Q: What is the starting design, and how does it sit on its target?

A: It is a 67-residue minibinder against the formate hydrogenlyase regulatory protein HycA from Actinomycetes.

Target sequence: MRLPDVIPIKYEPDYRTGRIGRHAGGQFFADITGAYQEGVRPGRDWRNQQRIYAVLHLFDEIGHHTGSNLRFTGFRGDSPAAVEAAEQVLSNWLAGLDAVTNCSIGIRPFRVDFDNVVFGLIDETTDDPDEGHGGPWAELYPQRLGFYEPWNGEYDT

Starting binder: MREPLEVELVLDEDTGTLRYTLRSGDRVLEGEGRMLKAYLEEVRERLEEARSPERAFRFFRRFLRRQ

Co-folded model of the target and the binder:
Amino acid sequence: MRLPDVIPIKYEPDYRTGRIGRHAGGQFFADITGAYQEGVRPGRDWRNQQRIYAVLHLFDEIGHHTGSNLRFTGFRGDSPAAVEAAEQVLSNWLAGLDAVTNCSIGIRPFRVDFDNVVFGLIDETTDDPDEGHGGPWAELYPQRLGFYEPWNGEYDT
Amino acid sequence: MREPLEVELVLDEDTGTLRYTLRSGDRVLEGEGRMLKAYLEEVRERLEEARSPERAFRFFRRFLRRQ
């Protein structure tokens, strides 16, 4: 079994997908998220290892990734300042979009490598019984939100 | 969360062994696994924020496999 070509993502205000929808140019996914660079295994001082990013992914109307704006604004240990900076950056980026409506979206898997951090919606489907999820699986990075059958836009948590 | 989710996570920091019990009504997920202390705080927060017990169980199973 394999992923559908287009993966629905449910708009859920006040949860993890509260800043997604459509604009004049297509679809968007916005977030503020923590991330670790590839190869980092967080230790006791993980708050000084977890980076805060403002994230805006852009897509056309049929879900192809067309670009991303990504900005590191500080470490988790620098919060609330790092998060506030990310909010301001993201607010400025969203202000640049016309005709914004928050709603569920449908996008295709994509991957962006930035700052040695992986961003995107990645096919994690596997037949390995030790690694599998009992079916096709798409995962949003770096947030690690999992999407699965019946593809109604819901994710784990 | 509409249905209650009871969560008990006990980490032995010396061995990295996590004993866990997640319960919602008749559904129980319990056992032992591996977890870095660095992730325990995040896991507790995500379980508390889950919109349903099913979403919490899916998250937790996935997280344990990746440890």

The binder's first helix lies against target Pro42, Trp46 and Arg47 and reaches toward Arg16. Its second helix presents arginines to target Glu12, Glu139 and the chain end around Asp156. All structures and binding effects here come from computation, not measurement.

Q: With arginine in place of Thr17, proline in place of Leu36 and phenylalanine in place of Lys37, does the binder hold the target more or less avidly?

A: More avidly, the prediction says, so this becomes the working design. None of the new residues keeps a steady contact, and position 36 loses target Arg41. The gains may be indirect: binder Glu41 settles against target Trp46, and binder Asp14 and Arg55 form salt bridges with target Arg44 and Asp156, respectively.

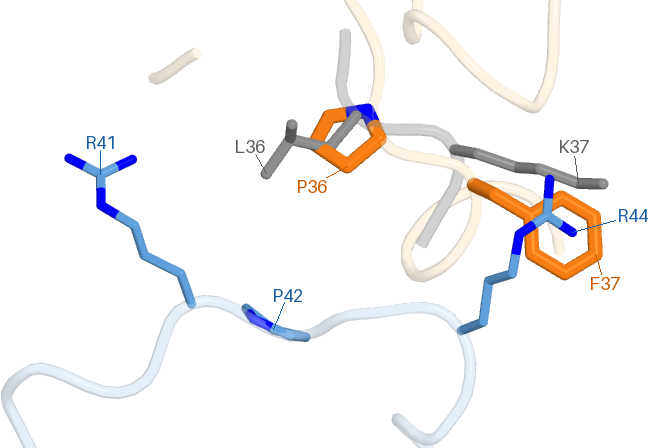
Proline in place of Leu36 and phenylalanine in place of Lys37 near target Arg41, Pro42 and Arg44, with old side chains gray, new ones orange and target residues blue. The close-ups each come from a single predicted structure, whose polar contacts are dashed; some don't hold up in repeat predictions, and the text doesn't count them.

Q: Would a mutant with aspartate in place of Glu49 and phenylalanine in place of Arg55 be preferred over the working design?

A: No, it is predicted to bind far worse. Binder Arg55 paired with target Glu154 and Asp156 and hydrogen-bonded to Tyr148 and the Tyr155 backbone. Phenylalanine rests against target Trp137, Tyr148 and Asp156 but cannot supply those polar bonds. Position 49 also loses its salt bridge to target Arg16, and the pose shifts.

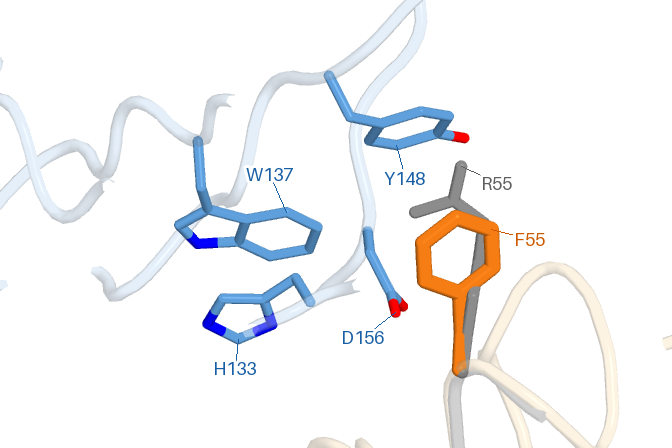
Phenylalanine in place of Arg55 near target Trp137, Tyr148 and Asp156, with the old binder laid onto the new pose.

Q: How does glutamate in place of each of Asp14, Arg51 and Arg62 affect complex formation?

A: It is predicted to be strongly disfavoured, and no reliable pose emerges. Binder Asp14 paired with target Arg44, Arg51 with Glu12, and Arg62 with Glu139. Reversing both arginines' charges probably turns attraction into repulsion.

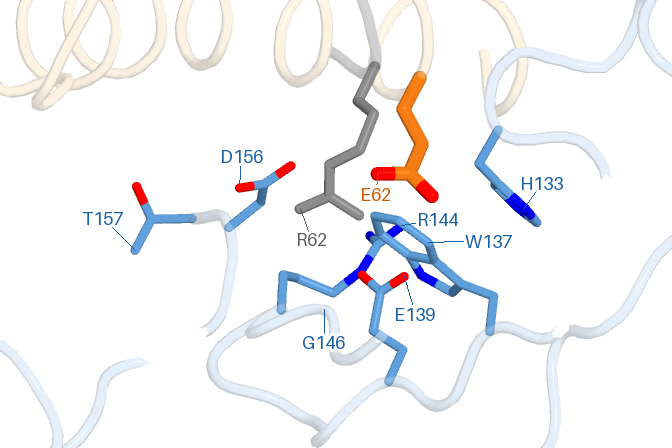
Glutamate in place of Arg62 near target Trp137, Glu139, Arg144 and Thr157.

Q: Are proline in place of Glu13, alanine in place of Ser24 and proline in place of Arg51 favourable for binding?

A: Yes, they are predicted to be favourable and are carried forward. Binder Pro51 keeps the contact with target Tyr15, while binder Arg55 takes over the salt bridge to Glu12, giving up Glu154 and Asp156. Position 13 loses its pairing with target Arg44, and position 24 has no steady contact. The prolines may stiffen their loops, but the contacts alone do not explain the gain.

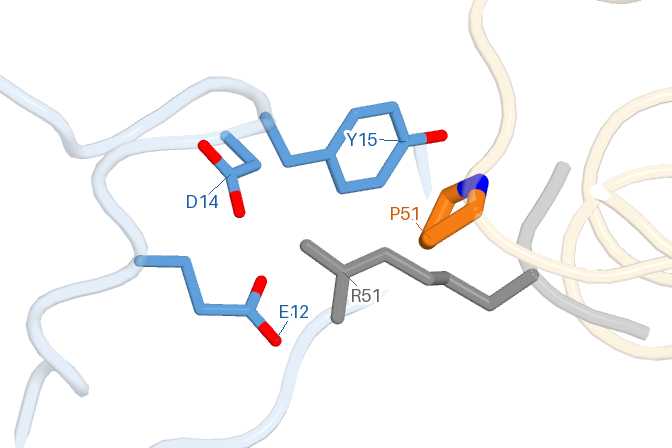
Proline in place of Arg51 near target Glu12, Asp14 and Tyr15.

Q: If glycine in place of Ala38 and phenylalanine in place of Arg62 were the only differences, would binding stay the same?

A: No, it is expected to fall sharply. Binder Ala38 nestled against target Pro42 and Trp46; glycine has only a backbone hydrogen bond to Pro42. Binder Phe62 lies against target His133 and Trp137 but forfeits the salt bridge to Glu139 and hydrogen bonds to the Arg144 and Thr157 backbones. Either loss could be costly.

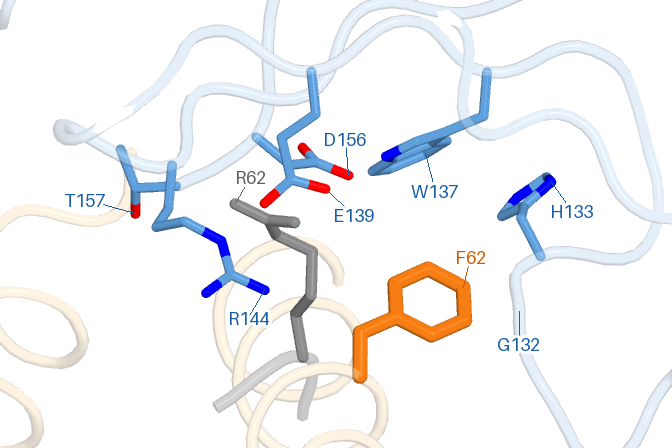
Phenylalanine in place of Arg62 near target His133, Trp137 and Glu139.

Q: With proline in place of Glu41, isoleucine in place of Phe59 and glutamine in place of Arg62, is binding more or less avid?

A: Far less avid, by prediction, with no dependable pose. Binder Glu41 paired with target Arg47, and Phe59 rested on target Thr157. Proline may distort the first helix, and neutral glutamine cannot replace the salt bridge to target Glu139.

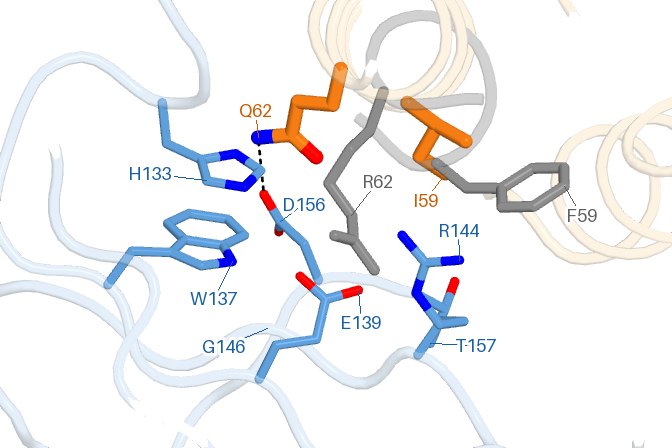
Glutamine in place of Arg62 and isoleucine in place of Phe59 near target Trp137, Glu139 and Thr157.

Q: Would aspartate in place of Glu41 and serine in place of Glu49 be preferred?

A: No, the working design is predicted to bind better. Binder Asp41 still meets target Trp46 and Arg47, while position 49 only grazes the target before and after. Binder Tyr39 loses target Pro42, but these small differences offer no clear explanation.

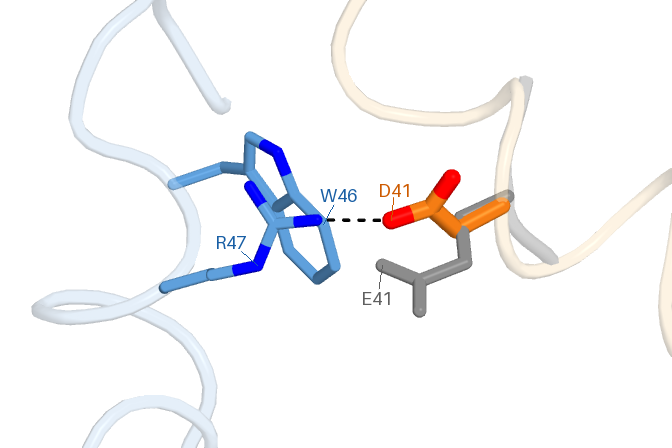
Aspartate in place of Glu41 beside target Trp46 and Arg47.

Q: What do leucine in place of Pro36, aspartate in place of Glu49 and glutamate in place of Arg61 do to complex formation?

A: They are predicted to favour it, making this the working design. The restored binder Leu36 lies against target Arg41 and Pro42, where proline had no steady contact, so added nonpolar contact may help. Binder Asp49 still only brushes target Tyr15 and Arg16, and position 61 has no lasting contact. Binder Arg62 gains a hydrogen bond to the target's Asp156 backbone.

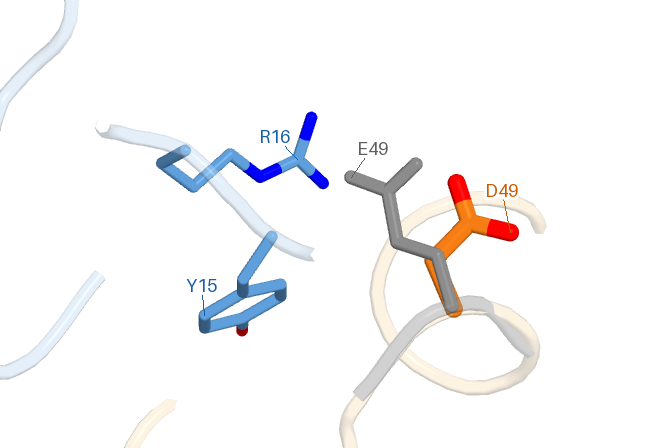
Aspartate in place of Glu49 near target Tyr15 and Arg16.

Q: Is a mutant with glutamate in place of Val10, valine in place of Phe37 and glutamate in place of Asp49 a favourable change?

A: No, it is predicted to be unfavourable. Binder Phe37 has come to rest against target Arg44, a contact the smaller valine loses. That may be the cost, since contacts at positions 10 and 49 are unchanged, though a charge on the strand at 10 could also disturb the fold.

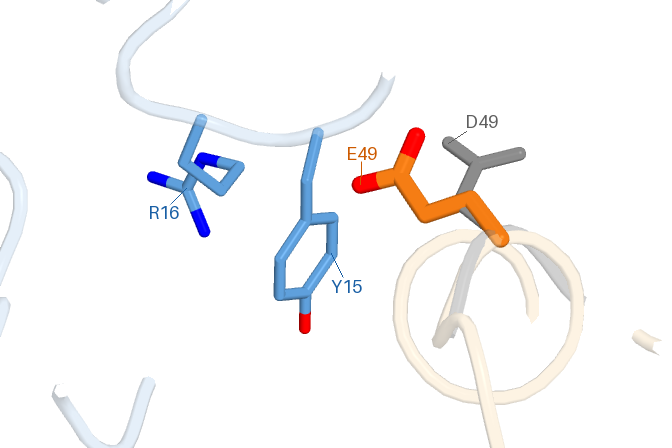
Glutamate in place of Asp49 near target Tyr15 and Arg16.

Q: Would binding stay the same with arginine in place of Glu41 and methionine in place of both Phe59 and Arg62?

A: No, the computed binding drops steeply, and the binder cannot be placed reliably. Binder position 41 now carries the same charge as its former partner, target Arg47. Methionine has length but lacks the charge and hydrogen-bond donors that binder Arg62 offered target Glu139 and the nearby backbone.

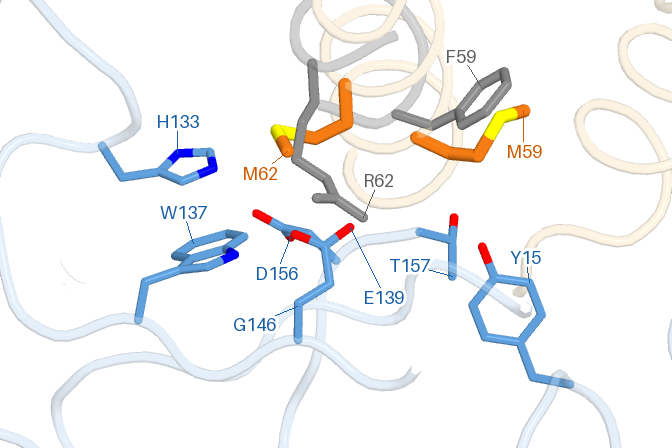
Methionine in place of Arg62 and Phe59 near target Trp137, Glu139 and Thr157.

Q: With tyrosine in place of Pro13, tryptophan in place of Phe59 and tyrosine in place of Arg62, is binding more or less avid?

A: Much less avid, the model suggests, again without a trustworthy pose. Binder Pro13 only skimmed target Arg44. More likely, tryptophan crowds target Thr157, or the uncharged tyrosine at 62 leaves target Glu139 without that partner.

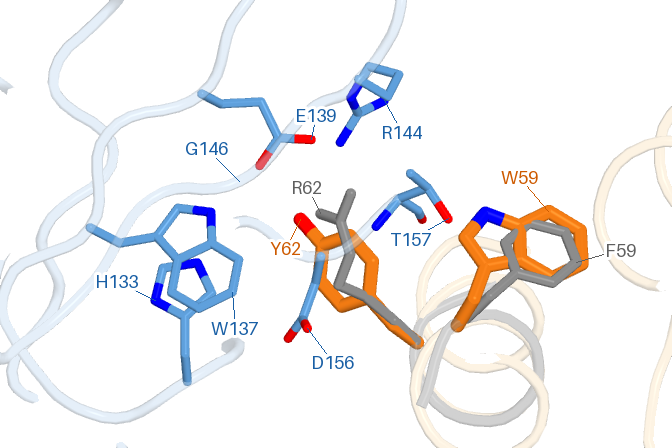
Tyrosine in place of Arg62 and tryptophan in place of Phe59 near target Trp137, Glu139 and Thr157, laid onto the earlier design's pose.

Q: Would threonine in place of Ala38 and tyrosine in place of Arg46 be preferred?

A: No, predicted binding is far worse, with no settled pose. Branched threonine may fit poorly where alanine met target Pro42 and Trp46. The other edit removes binder Arg46, which hydrogen-bonded to the target's Gln143 backbone, and the two effects cannot be separated.

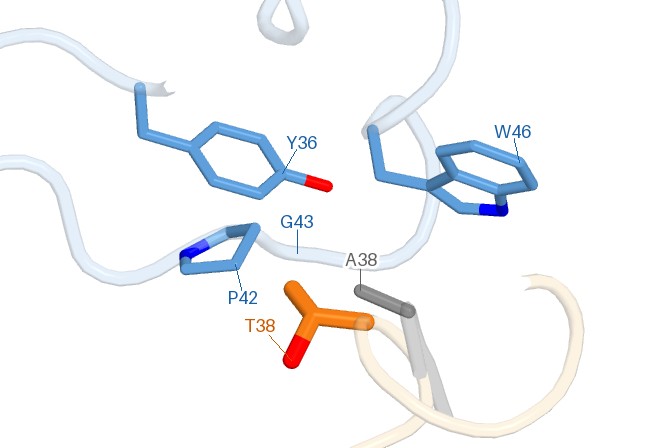
Threonine in place of Ala38 near target Pro42 and Trp46, laid onto the earlier design's pose.

Q: How do isoleucine in place of Ala38, glutamate in place of Arg55 and asparagine in place of Arg58 affect complex formation?

A: They are predicted to disfavour it heavily, leaving the pose uncertain. Binder Arg55 paired with target Glu12, and Arg58 with target Asp156. Reversing one charge and removing the other probably suits this acidic patch badly, while isoleucine may crowd target Pro42 and Trp46.

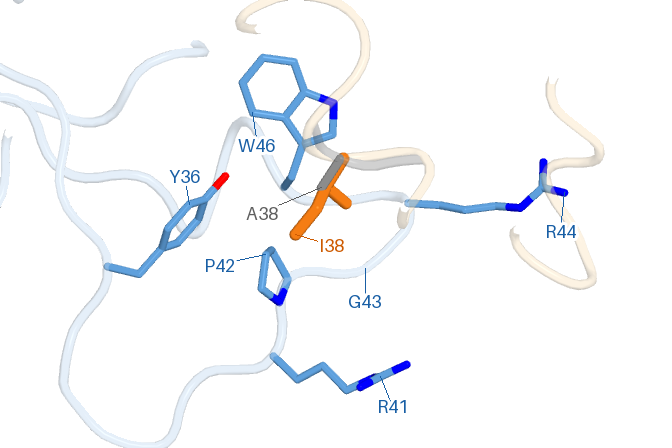
Isoleucine in place of Ala38 near target Pro42 and Trp46, laid onto the earlier design's pose.

Q: Are glutamate in place of Phe37, serine in place of Asp49 and arginine in place of Pro51 favourable?

A: No, they are computed to be very unfavourable. Binder Arg51 regains target Glu12 and stays against Tyr15, and position 49 remains marginal. But binder Glu37 scarcely reaches target Arg44, where phenylalanine lay, and binder Glu41, Arg55 and Arg58 each lose some packing. A new salt bridge apparently cannot make up for that looser fit.

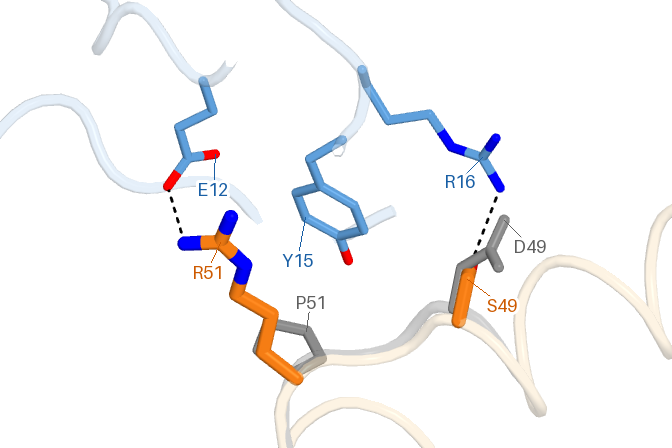
Arginine in place of Pro51 and serine in place of Asp49 near target Glu12, Tyr15 and Arg16, with the old binder laid onto the new pose.

Q: Would binding stay the same with glutamine in place of Arg46 and alanine in place of Pro53?

A: No, it is predicted to increase, and both edits are kept. Binder Arg46 bonded to the target's Gln143 backbone but sat near the like charge of target Arg16. Glutamine instead hydrogen-bonds to Arg16 and Thr157, plausibly relieving repulsion. Position 53 has no steady contact either way, though alanine could help the second helix form.

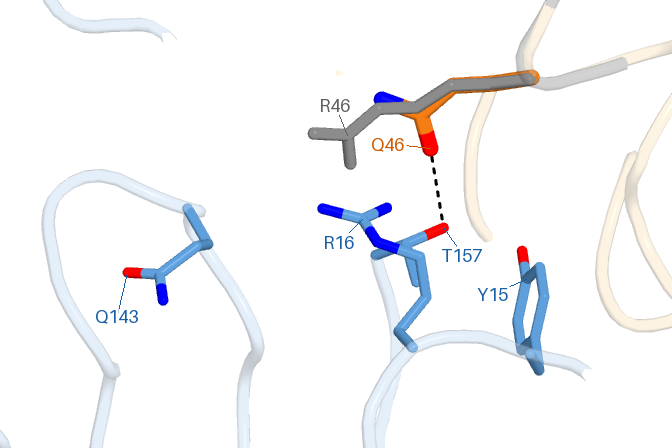
Glutamine in place of Arg46 near target Arg16, Gln143 and Thr157.

Q: With glutamate in place of Ala38, glutamate in place of Asp49 and alanine in place of Pro51, is binding more or less avid?

A: Far less avid, as modelled. Binder Glu38 meets target Arg44 and Trp46 but loses Pro42, while binder Leu36 loses target Arg41 and binder Glu41 loses Trp46, suggesting the larger side chain displaces the helix. Binder Ala51 only grazes target Tyr15, where proline sat snugly, and position 49 stays peripheral.

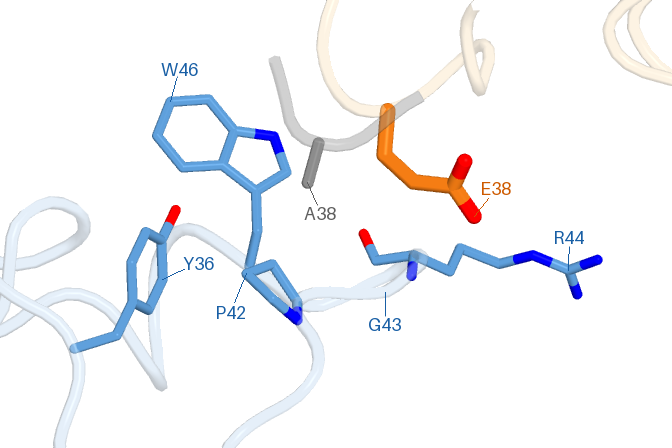
Glutamate in place of Ala38 near target Pro42, Arg44 and Trp46.

Q: Which design is best overall?

A: The working design that gained Gln46 and Ala53. It is predicted to bind far better than the start, with a confidently modelled interface. It also carries Pro13, Arg17, Ala24, Phe37, Asp49, Pro51 and Glu61.

Final binder: MREPLEVELVLDPDTGRLRYTLRAGDRVLEGEGRMLFAYLEEVREQLEDAPSAERAFRFFERFLRRQ

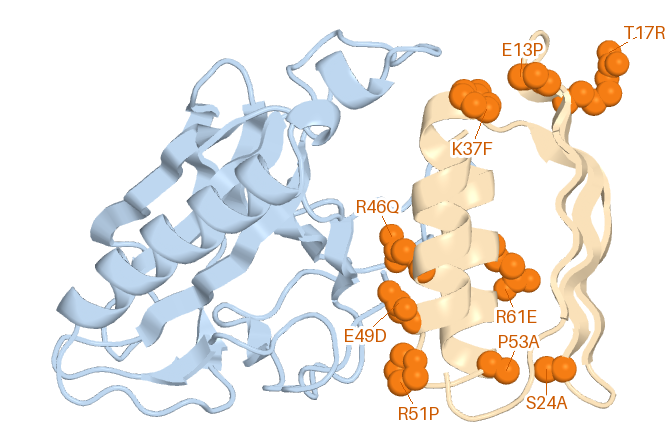
The final complex, with the target pale blue, the binder pale orange and side chains that differ from the start as orange spheres.

Q: What does this target want from a binder?

A: The predictions favour arginines at binder positions 55, 58 and 62, facing target Glu12, Asp156 and Glu139, with Phe59 against target Thr157. They favour a small alanine at 38 against target Pro42 and Trp46, flanked by leucine at 36 and phenylalanine at 37. Binder Glu41 and Asp14 complement target Arg47 and Arg44, neutral Gln46 suits target Arg16, and Pro51 sits against target Tyr15.

They argue against removing or reversing those arginines' charges, even for aromatic contact, and against shrinking or enlarging Ala38 or losing the ring at 37. Every mutant combines edits, so these single-position preferences remain inferences.